# Mutating a minibinder against a Tlde1 domain-containing protein

The starting design is a 69-residue minibinder that rests its second and third helices against its target, a Tlde1 domain-containing protein from Pseudomonadota.

Target sequence: MWIYSQALGTIYRQSVVGDKPTAMEAGYAGGGAGLNNPDMQCLEDTGPIPRGDYVIGAPVVGPTDYALPLIPKPGTDVCNPPRKNFYIHGDYKRTEPPRRTGAASHGCIVMSRATRQNIWESGDTDLRVVDYSV

Starting binder sequence: QETLEEKLKKLLKDPIFQDFVKMLFSQFQSVVEEEAKSGDEGSGEAIFEYIVFMLPPIFRFFYHKYLKQ

Predicted structure:
Amino acid sequence: MWIYSQALGTIYRQSVVGDKPTAMEAGYAGGGAGLNNPDMQCLEDTGPIPRGDYVIGAPVVGPTDYALPLIPKPGTDVCNPPRKNFYIHGDYKRTEPPRRTGAASHGCIVMSRATRQNIWESGDTDLRVVDYSV
Amino acid sequence: QETLEEKLKKLLKDPIFQDFVKMLFSQFQSVVEEEAKSGDEGSGEAIFEYIVFMLPPIFRFFYHKYLKQ
């Protein structure tokens, strides 16, 4: 399982259930006042991707190259109206690590190319988005 | 009533926070190495940009876990 913390902007790896998740990279999600802000997850184009469970899809050319689409599992669509069309994608300047505050995200998770490639190549397509607890 | 100092001591002992700070230092080292390798003599900019990037998550984690309650 992969775990994204909204408040820390961080992707974690948990290969074995019950093991402590390992921090892999600090990126970000959301923009402006919504940047890494769990309290604003339902604010369209501003808050981070909502908490819940997602399936990680194969890389596509979307907002950036090697963008991983995130498909919400049943029960994840907690916002009204629902927020849709989330990815794990790159930063504007393709920085590694990501460091552009609010520049590339209207809610999507921004991570380096290396991290996106590692996520997909792991073969583990489960993502859980949490507030600040991993 | 818990003081701000006591809350900060709890934060510093929080394993989630410790792992996050450790990762931020690793990423900071990568930024420094990239700047040195590029020969970019405007060498504060990417480092400063990264520091500004990392501060809001630290404050937000502290607020949500230790100050909000």
């Amino acid at each position: 399982m992969w775990i994204y913390s909204q408040a820390l902007g961080t992707i974690y790896r948990q290969s074995v259930v019950g093991d402590k998740p390992t921090a892999m990279e600090a990126g970000y999600a959301g923009g402006g006042a919504g940047l890494n802000n769990p309290d604003m997850q339902c604010l369209e184009d501003t808050g981070p991707i909502p908490r819940g469970d997602y399936v990680i899809g194969a890389p596509v050319v979307g907002p950036t190259d090697y963008a991983l689409p995130l498909i919400p599992k049943p029960g994840t669509d907690v916002c009204n109206p629902p927020r849709k069309n989330f990815y794990i994608h790159g930063d504007y300047k393709r920085t590694e690590p990501p460091r552009r505050t609010g520049a590339a995200s209207h809610g999507c998770i921004v991570m380096s190319r290396a991290t996106r490639q590692n996520i997909w190549e792991s073969g583990d397509t489960d993502l859980r988005v949490v507030d600040y607890s991993v | 009533q818990e003081t701000l100092e006591e809350k900060l001591k709890k934060l510093l002992k929080d394993p989630i926070f410790q792992d996050f700070v450790k990762m931020l230092f690793s990423q900071f080292q990568s930024v420094v190495e990239e700047e040195a390798k590029s020969g970019d003599e405007g060498s504060g900019e990417a480092i400063f940009e990264y520091i500004v990037f990392m501060l809001p998550p630290i404050f937000r984690f502290f607020y949500h876990k230790y100050l909000k309650q």

All structures and binding changes described here are computational predictions, not experimental observations. Target residues are labelled as such, and all others belong to the binder.

On helix 2, Met23 lies across the target's strands, Gln27 hydrogen-bonds to the backbone of target Ala26, and Asp19 forms a salt bridge with target Lys20. Phe20 meets target Leu8, as does Phe61 from helix 3. That helix also reaches the target's loops: Glu49 pairs with target Arg99, Phe53 rests on target Tyr28, and Arg60 hydrogen-bonds to the backbone of target Asn36.

Each round mutates the baseline, meaning the best design so far.

## Round 1: Gln27→Met

Q: Characterise the effect of Gln27→Met on binding to the target.

A: Strongly unfavourable: predicted binding suffers, so Gln27 stays. Its amide hydrogen-bonds to the backbone of target Ala26, in a strand. Methionine is similar in length but lacks that group, which may explain why the variant finds no reliable placement.

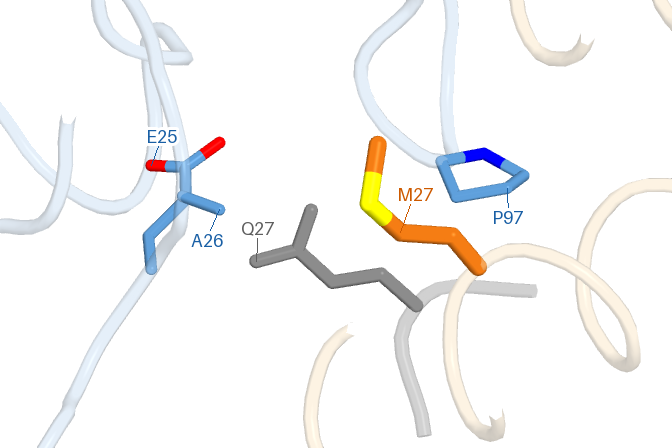
Gln27→Met beside target Glu25, Ala26 and Pro97, with the old side chain gray, the new one orange and target residues blue. In every panel, a dashed line is a polar contact in that particular model; the text goes by what most predictions agree on, which may be fewer bonds.

## Round 2: Ile51→Ala

Q: What is Ile51→Ala likely to do to binding?

A: It is predicted to enhance it, and Ala51 joins the baseline. Neither side chain at this helix 3 position touches the target consistently. Elsewhere, Ala46, Tyr50 and Pro56 gain contacts with target Arg99, Arg100 and Leu35, respectively, so the benefit is probably indirect.

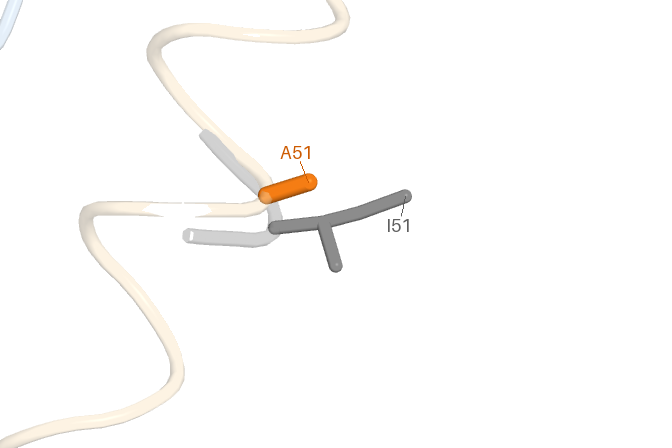
Ile51→Ala, with no target residue near enough to draw.

## Round 3: Glu49→Lys + Phe61→Gln

Q: Does the Glu49→Lys + Phe61→Gln variant bind better or worse than the baseline?

A: Far worse in the prediction, and it is dropped. Glu49 pairs with target Arg99 and Phe61 covers target Leu8 and Tyr132, whereas the variant has no dependable binding position. Charge repulsion and the loss of a hydrophobic ring are both plausible causes.

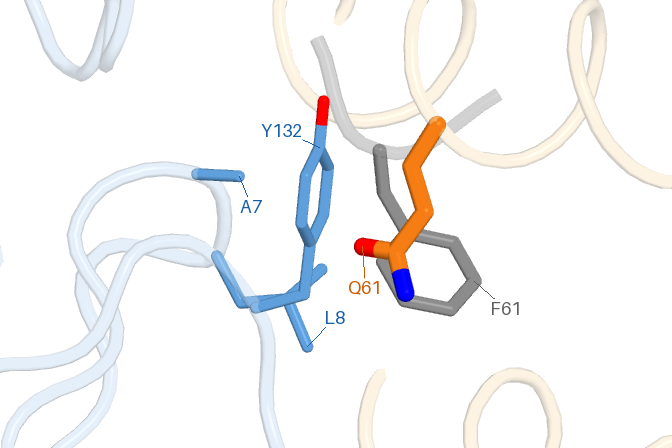
Phe61→Gln beside target Ala7, Leu8 and Tyr132.

## Round 4: Phe20→Gln

Q: Would Phe20→Gln be expected to raise or lower binding?

A: Lower it sharply, by prediction, so Phe20 stays. Glutamine still touches target Leu8 and adds hydrogen bonds to target Thr10 and Tyr12, but the binder shifts, and Glu35 replaces Glu49 as the partner of target Arg99. The new bonds apparently cannot compensate for a large nonpolar side chain.

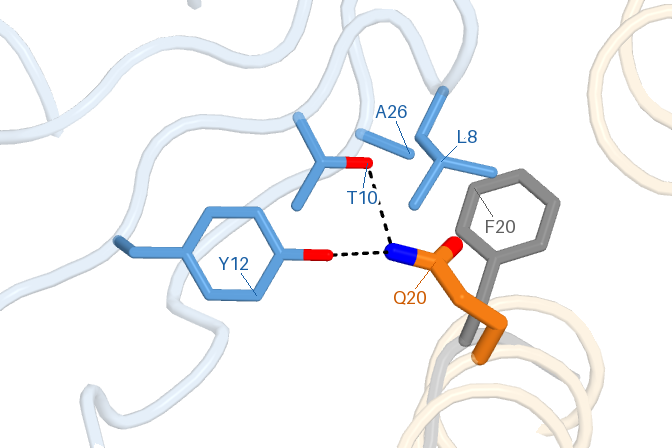
Phe20→Gln among target Leu8, Thr10, Tyr12 and Ala26.

## Round 5: Gln27→Arg

Q: For binding, is Gln27→Arg an upgrade or a downgrade?

A: A large predicted downgrade, which is not kept. Arginine trades the backbone bond at target Ala26 for a salt bridge with target Asp91. The binder moves, and Asp19 loses target Lys20. Together with the methionine result, this suggests that glutamine helps hold helix 2 in position.

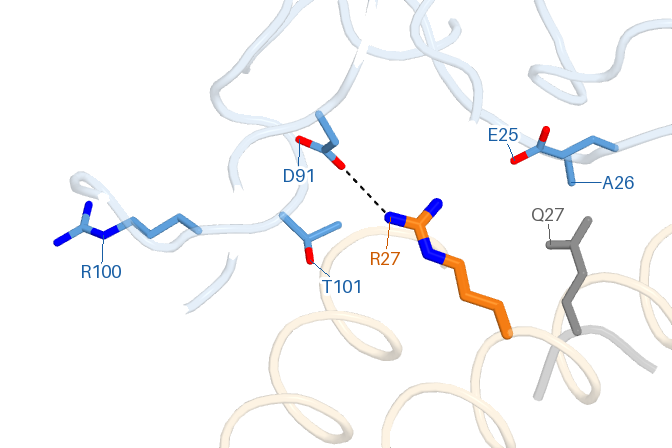
Gln27→Arg with target Glu25, Ala26, Asp91, Arg100 and Thr101.

## Round 6: Pro15→Glu + Pro56→Gln

Q: Characterise the effect of Pro15→Glu + Pro56→Gln on binding.

A: Favourable: predicted binding improves, and both mutations enter the baseline. Pro15 has no lasting contact, while Glu15 forms a salt bridge with target Lys20. Gln56 keeps proline's contact with target Leu35 and adds hydrogen bonds to that residue's backbone and to target Asn36. Either mutation could explain the gain, which comes despite Glu49 losing its salt bridge.

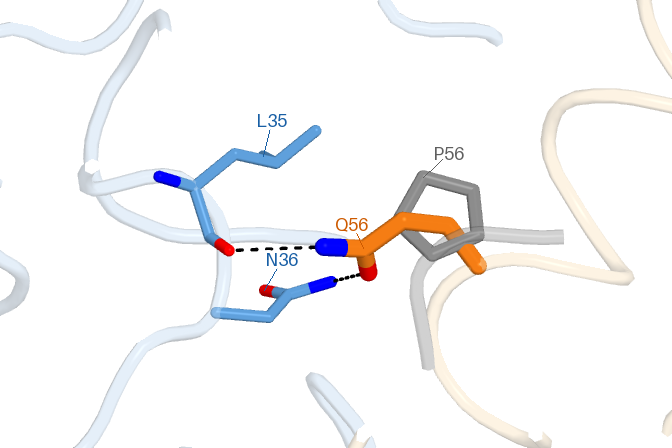
Pro56→Gln beside target Leu35 and Asn36.

## Round 7: Phe53→Leu + Gln56→Phe

Q: What is Phe53→Leu + Gln56→Phe likely to do to binding?

A: It is expected to diminish it greatly, so the baseline stands. Leu53 touches target Gly102 instead of target Tyr28 and Arg100. Phe56 cannot make glutamine's hydrogen bonds and loses hold of target Leu35 and Asn36. This round alone cannot separate the effects.

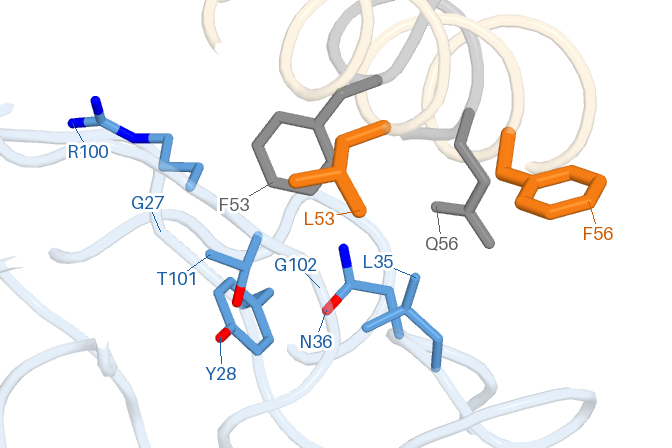
Phe53→Leu + Gln56→Phe with target Tyr28, Leu35, Asn36, Arg100 and Gly102.

## Round 8: Pro57→Ala

Q: Does the Pro57→Ala variant bind better or worse than the baseline?

A: Much worse; computed binding drops, and Pro57 stays. Its ring, in helix 3, sits against target Leu8, a contact alanine does not maintain. Phe53 also loses target Tyr28, and Phe20 loses target Thr10. Although alanine usually suits helices, proline may supply both packing and a useful local shape here.

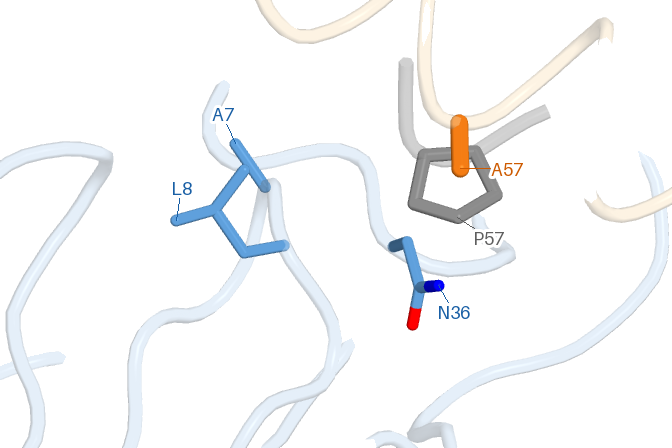
Pro57→Ala near target Ala7, Leu8 and Asn36.

## Round 9: Glu35→Tyr

Q: Would Glu35→Tyr be expected to raise or lower binding?

A: Neither; predicted binding is about the same, and the baseline keeps Glu35. This helix 2 position exchanges a salt bridge with target Arg99 for packing against target Pro97 and a hydrogen bond to the backbone of target Pro98. Glu49 regains target Arg99, while Arg60 loses its backbone bond to target Asn36. Gains and losses seem to cancel.

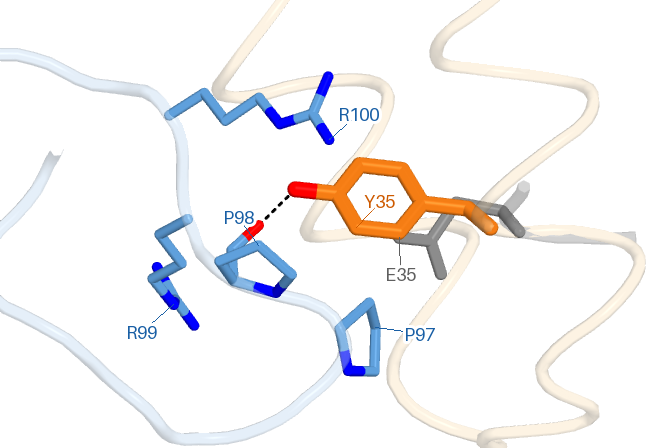
Glu35→Tyr beside target Pro97, Pro98, Arg99 and Arg100.

## Round 10: Val31→Gln + Pro57→Phe

Q: Is Val31→Gln + Pro57→Phe an upgrade or a downgrade?

A: A severe downgrade in modelled binding, and both are discarded. In the baseline, Val31 has no persistent contact and Pro57 meets target Leu8; the variant cannot be placed with confidence. Phenylalanine may crowd the site, though Gln31 could also contribute.

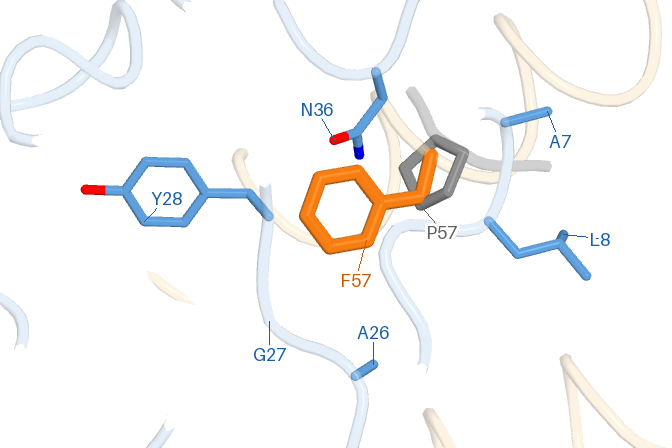
Pro57→Phe with target Ala7, Leu8, Ala26, Tyr28 and Asn36.

## Round 11: Phe61→Glu

Q: Characterise the effect of Phe61→Glu on binding.

A: Very unfavourable: predicted binding falls steeply, so Phe61 stays. Glutamate leaves target Leu8 and Tyr132 and hydrogen-bonds to target Ser133. The Asp19 salt bridge and the bond from Gln56 to target Asn36 also disappear. A charged group appears poorly suited to this hydrophobic patch.

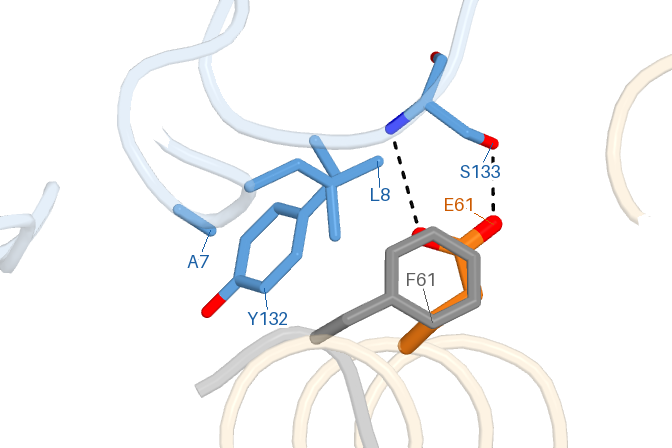
Phe61→Glu near target Ala7, Leu8, Tyr132 and Ser133.

## Round 12: Arg60→Ser + Phe61→Lys

Q: What is Arg60→Ser + Phe61→Lys likely to do to binding?

A: Diminish it greatly, the prediction says, and neither is kept. Arg60 hydrogen-bonds to the backbone of target Ala33, Leu35 and Asn36, whereas the short serine only grazes target Ala7. Lys61 retains target Tyr132 but loses target Leu8. Both losses may matter.

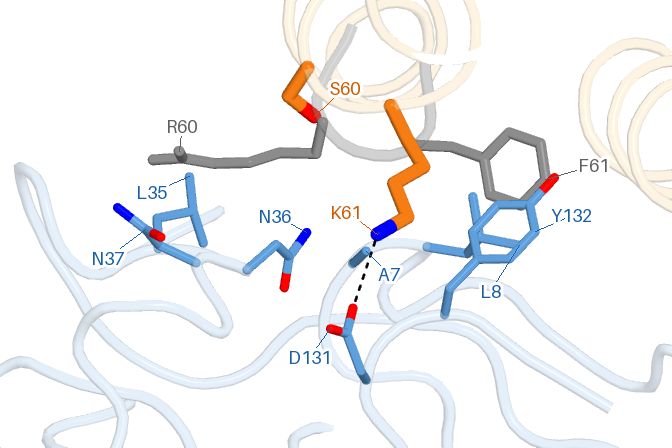
Arg60→Ser + Phe61→Lys with target Ala7, Leu8, Leu35, Asn36 and Tyr132.

## Round 13: Tyr50→Asn + Arg60→Ile

Q: Does the Tyr50→Asn + Arg60→Ile variant bind better or worse?

A: Worse; predicted binding drops, and the baseline is unchanged. Tyr50 has no stable contact in this baseline, and Asn50 merely brushes target Arg99. Ile60 still meets target Ala7, but its side chain cannot hydrogen-bond to the target's loop. That loss seems the likelier cause, although it is not isolated.

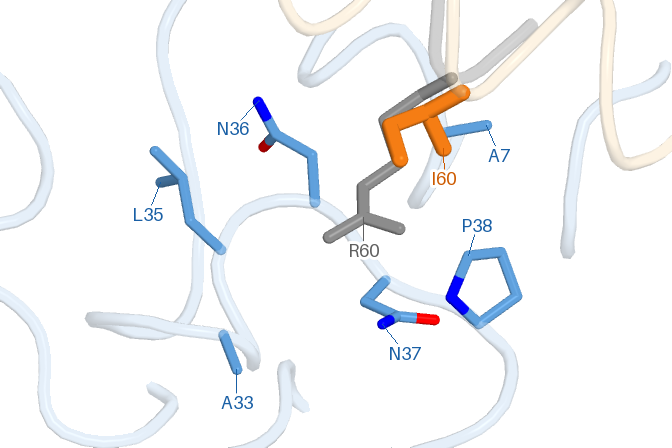
Arg60→Ile beside target Ala7, Ala33, Leu35, Asn36 and Asn37.

## Round 14: Phe20→Ile + Phe61→Trp

Q: Would Phe20→Ile + Phe61→Trp raise or lower binding?

A: It is expected to lower it sharply, so both phenylalanines stay. Ile20 preserves the contacts with target Leu8 and Thr10. Trp61 keeps target Leu8 but loses target Tyr132, which also parts from Lys65. Hydrophobicity alone appears insufficient, with shape mattering at one or both positions.

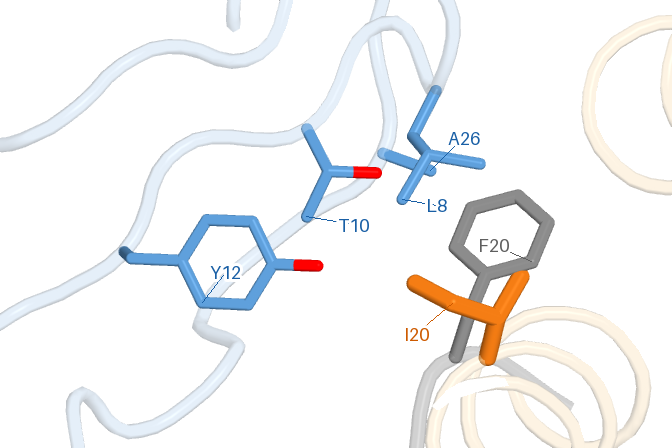
Phe20→Ile among target Leu8, Thr10, Tyr12 and Ala26.

## Round 15: Phe53→Leu

Q: On its own, is Phe53→Leu an upgrade or a downgrade?

A: A predicted downgrade, so Phe53 remains. Leucine touches target Thr101 in place of target Tyr28 and Arg100, whose flat groups probably suit an aromatic partner. The drop is smaller than in round 7, suggesting that Gln56→Phe adds its own penalty there.

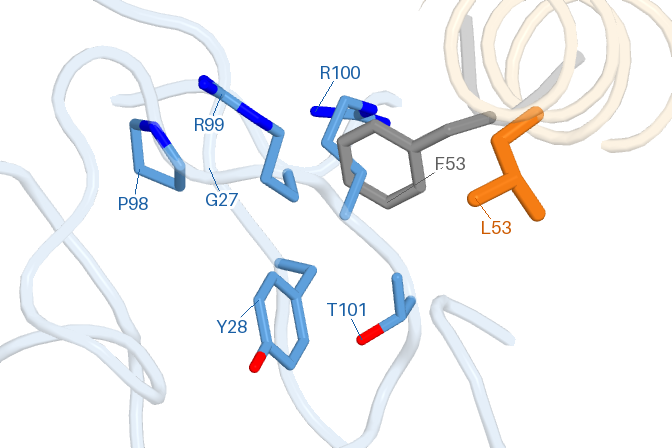
Phe53→Leu near target Tyr28, Arg99, Arg100 and Thr101.

## Round 16: Met23→Leu

Q: Characterise the effect of Met23→Leu on binding.

A: Favourable: computed binding improves, and Leu23 is carried forward. Leucine covers the same target strand, from Ala23 to Ala26, but no longer reaches target Thr10. The contacts do not explain the gain; a less flexible side chain may simply settle more easily.

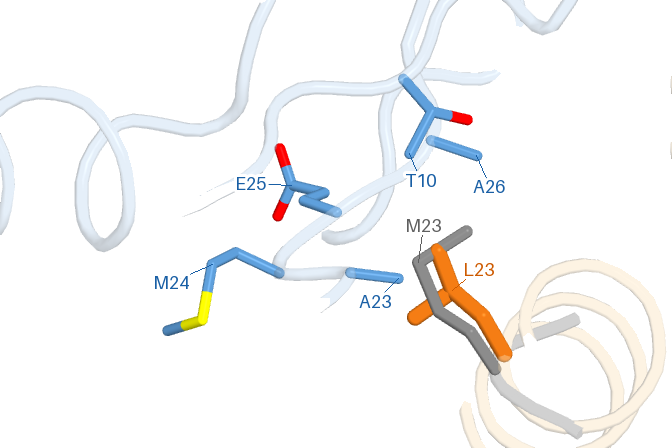
Met23→Leu with target Thr10, Ala23, Met24, Glu25 and Ala26.

## Pro15→Glu + Met23→Leu + Ile51→Ala + Pro56→Gln

The best design overall carries these four mutations. It is predicted to bind far better than the starting design, and its interface is modelled with confidence.

Final binder sequence: QETLEEKLKKLLKDEIFQDFVKLLFSQFQSVVEEEAKSGDEGSGEAIFEYAVFMLQPIFRFFYHKYLKQ

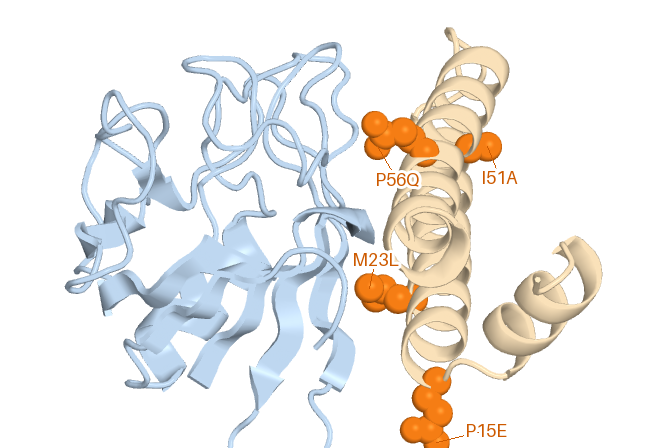
The final complex, with the target pale blue, the binder pale orange and side chains that differ from the start as orange spheres.

## What this target wants from a binder

The predictions favour a nonpolar cluster of Phe20, Pro57 and Phe61 around target Leu8, with Phe61 also reaching target Tyr132. Nearby, they favour leucine at position 23 on the target's strand and aromatic Phe53 against target Tyr28 and Arg100.

Exposed target backbone appears to call for hydrogen-bonding side chains: Gln27 at target Ala26, and Gln56 and Arg60 along the loop holding target Leu35 and Asn36. Acidic Glu15 and Asp19 complement target Lys20. Position 35 accepts glutamate or tyrosine, and alanine is preferred to isoleucine at position 51 despite making no steady contact.

The predictions argue against making Phe20 or Phe61 polar, shrinking Phe53 or Pro57, and replacing Gln27 with methionine or arginine. In these models, a new hydrogen bond or salt bridge does not make up for disturbing the nonpolar cluster or losing the Gln27 backbone bond.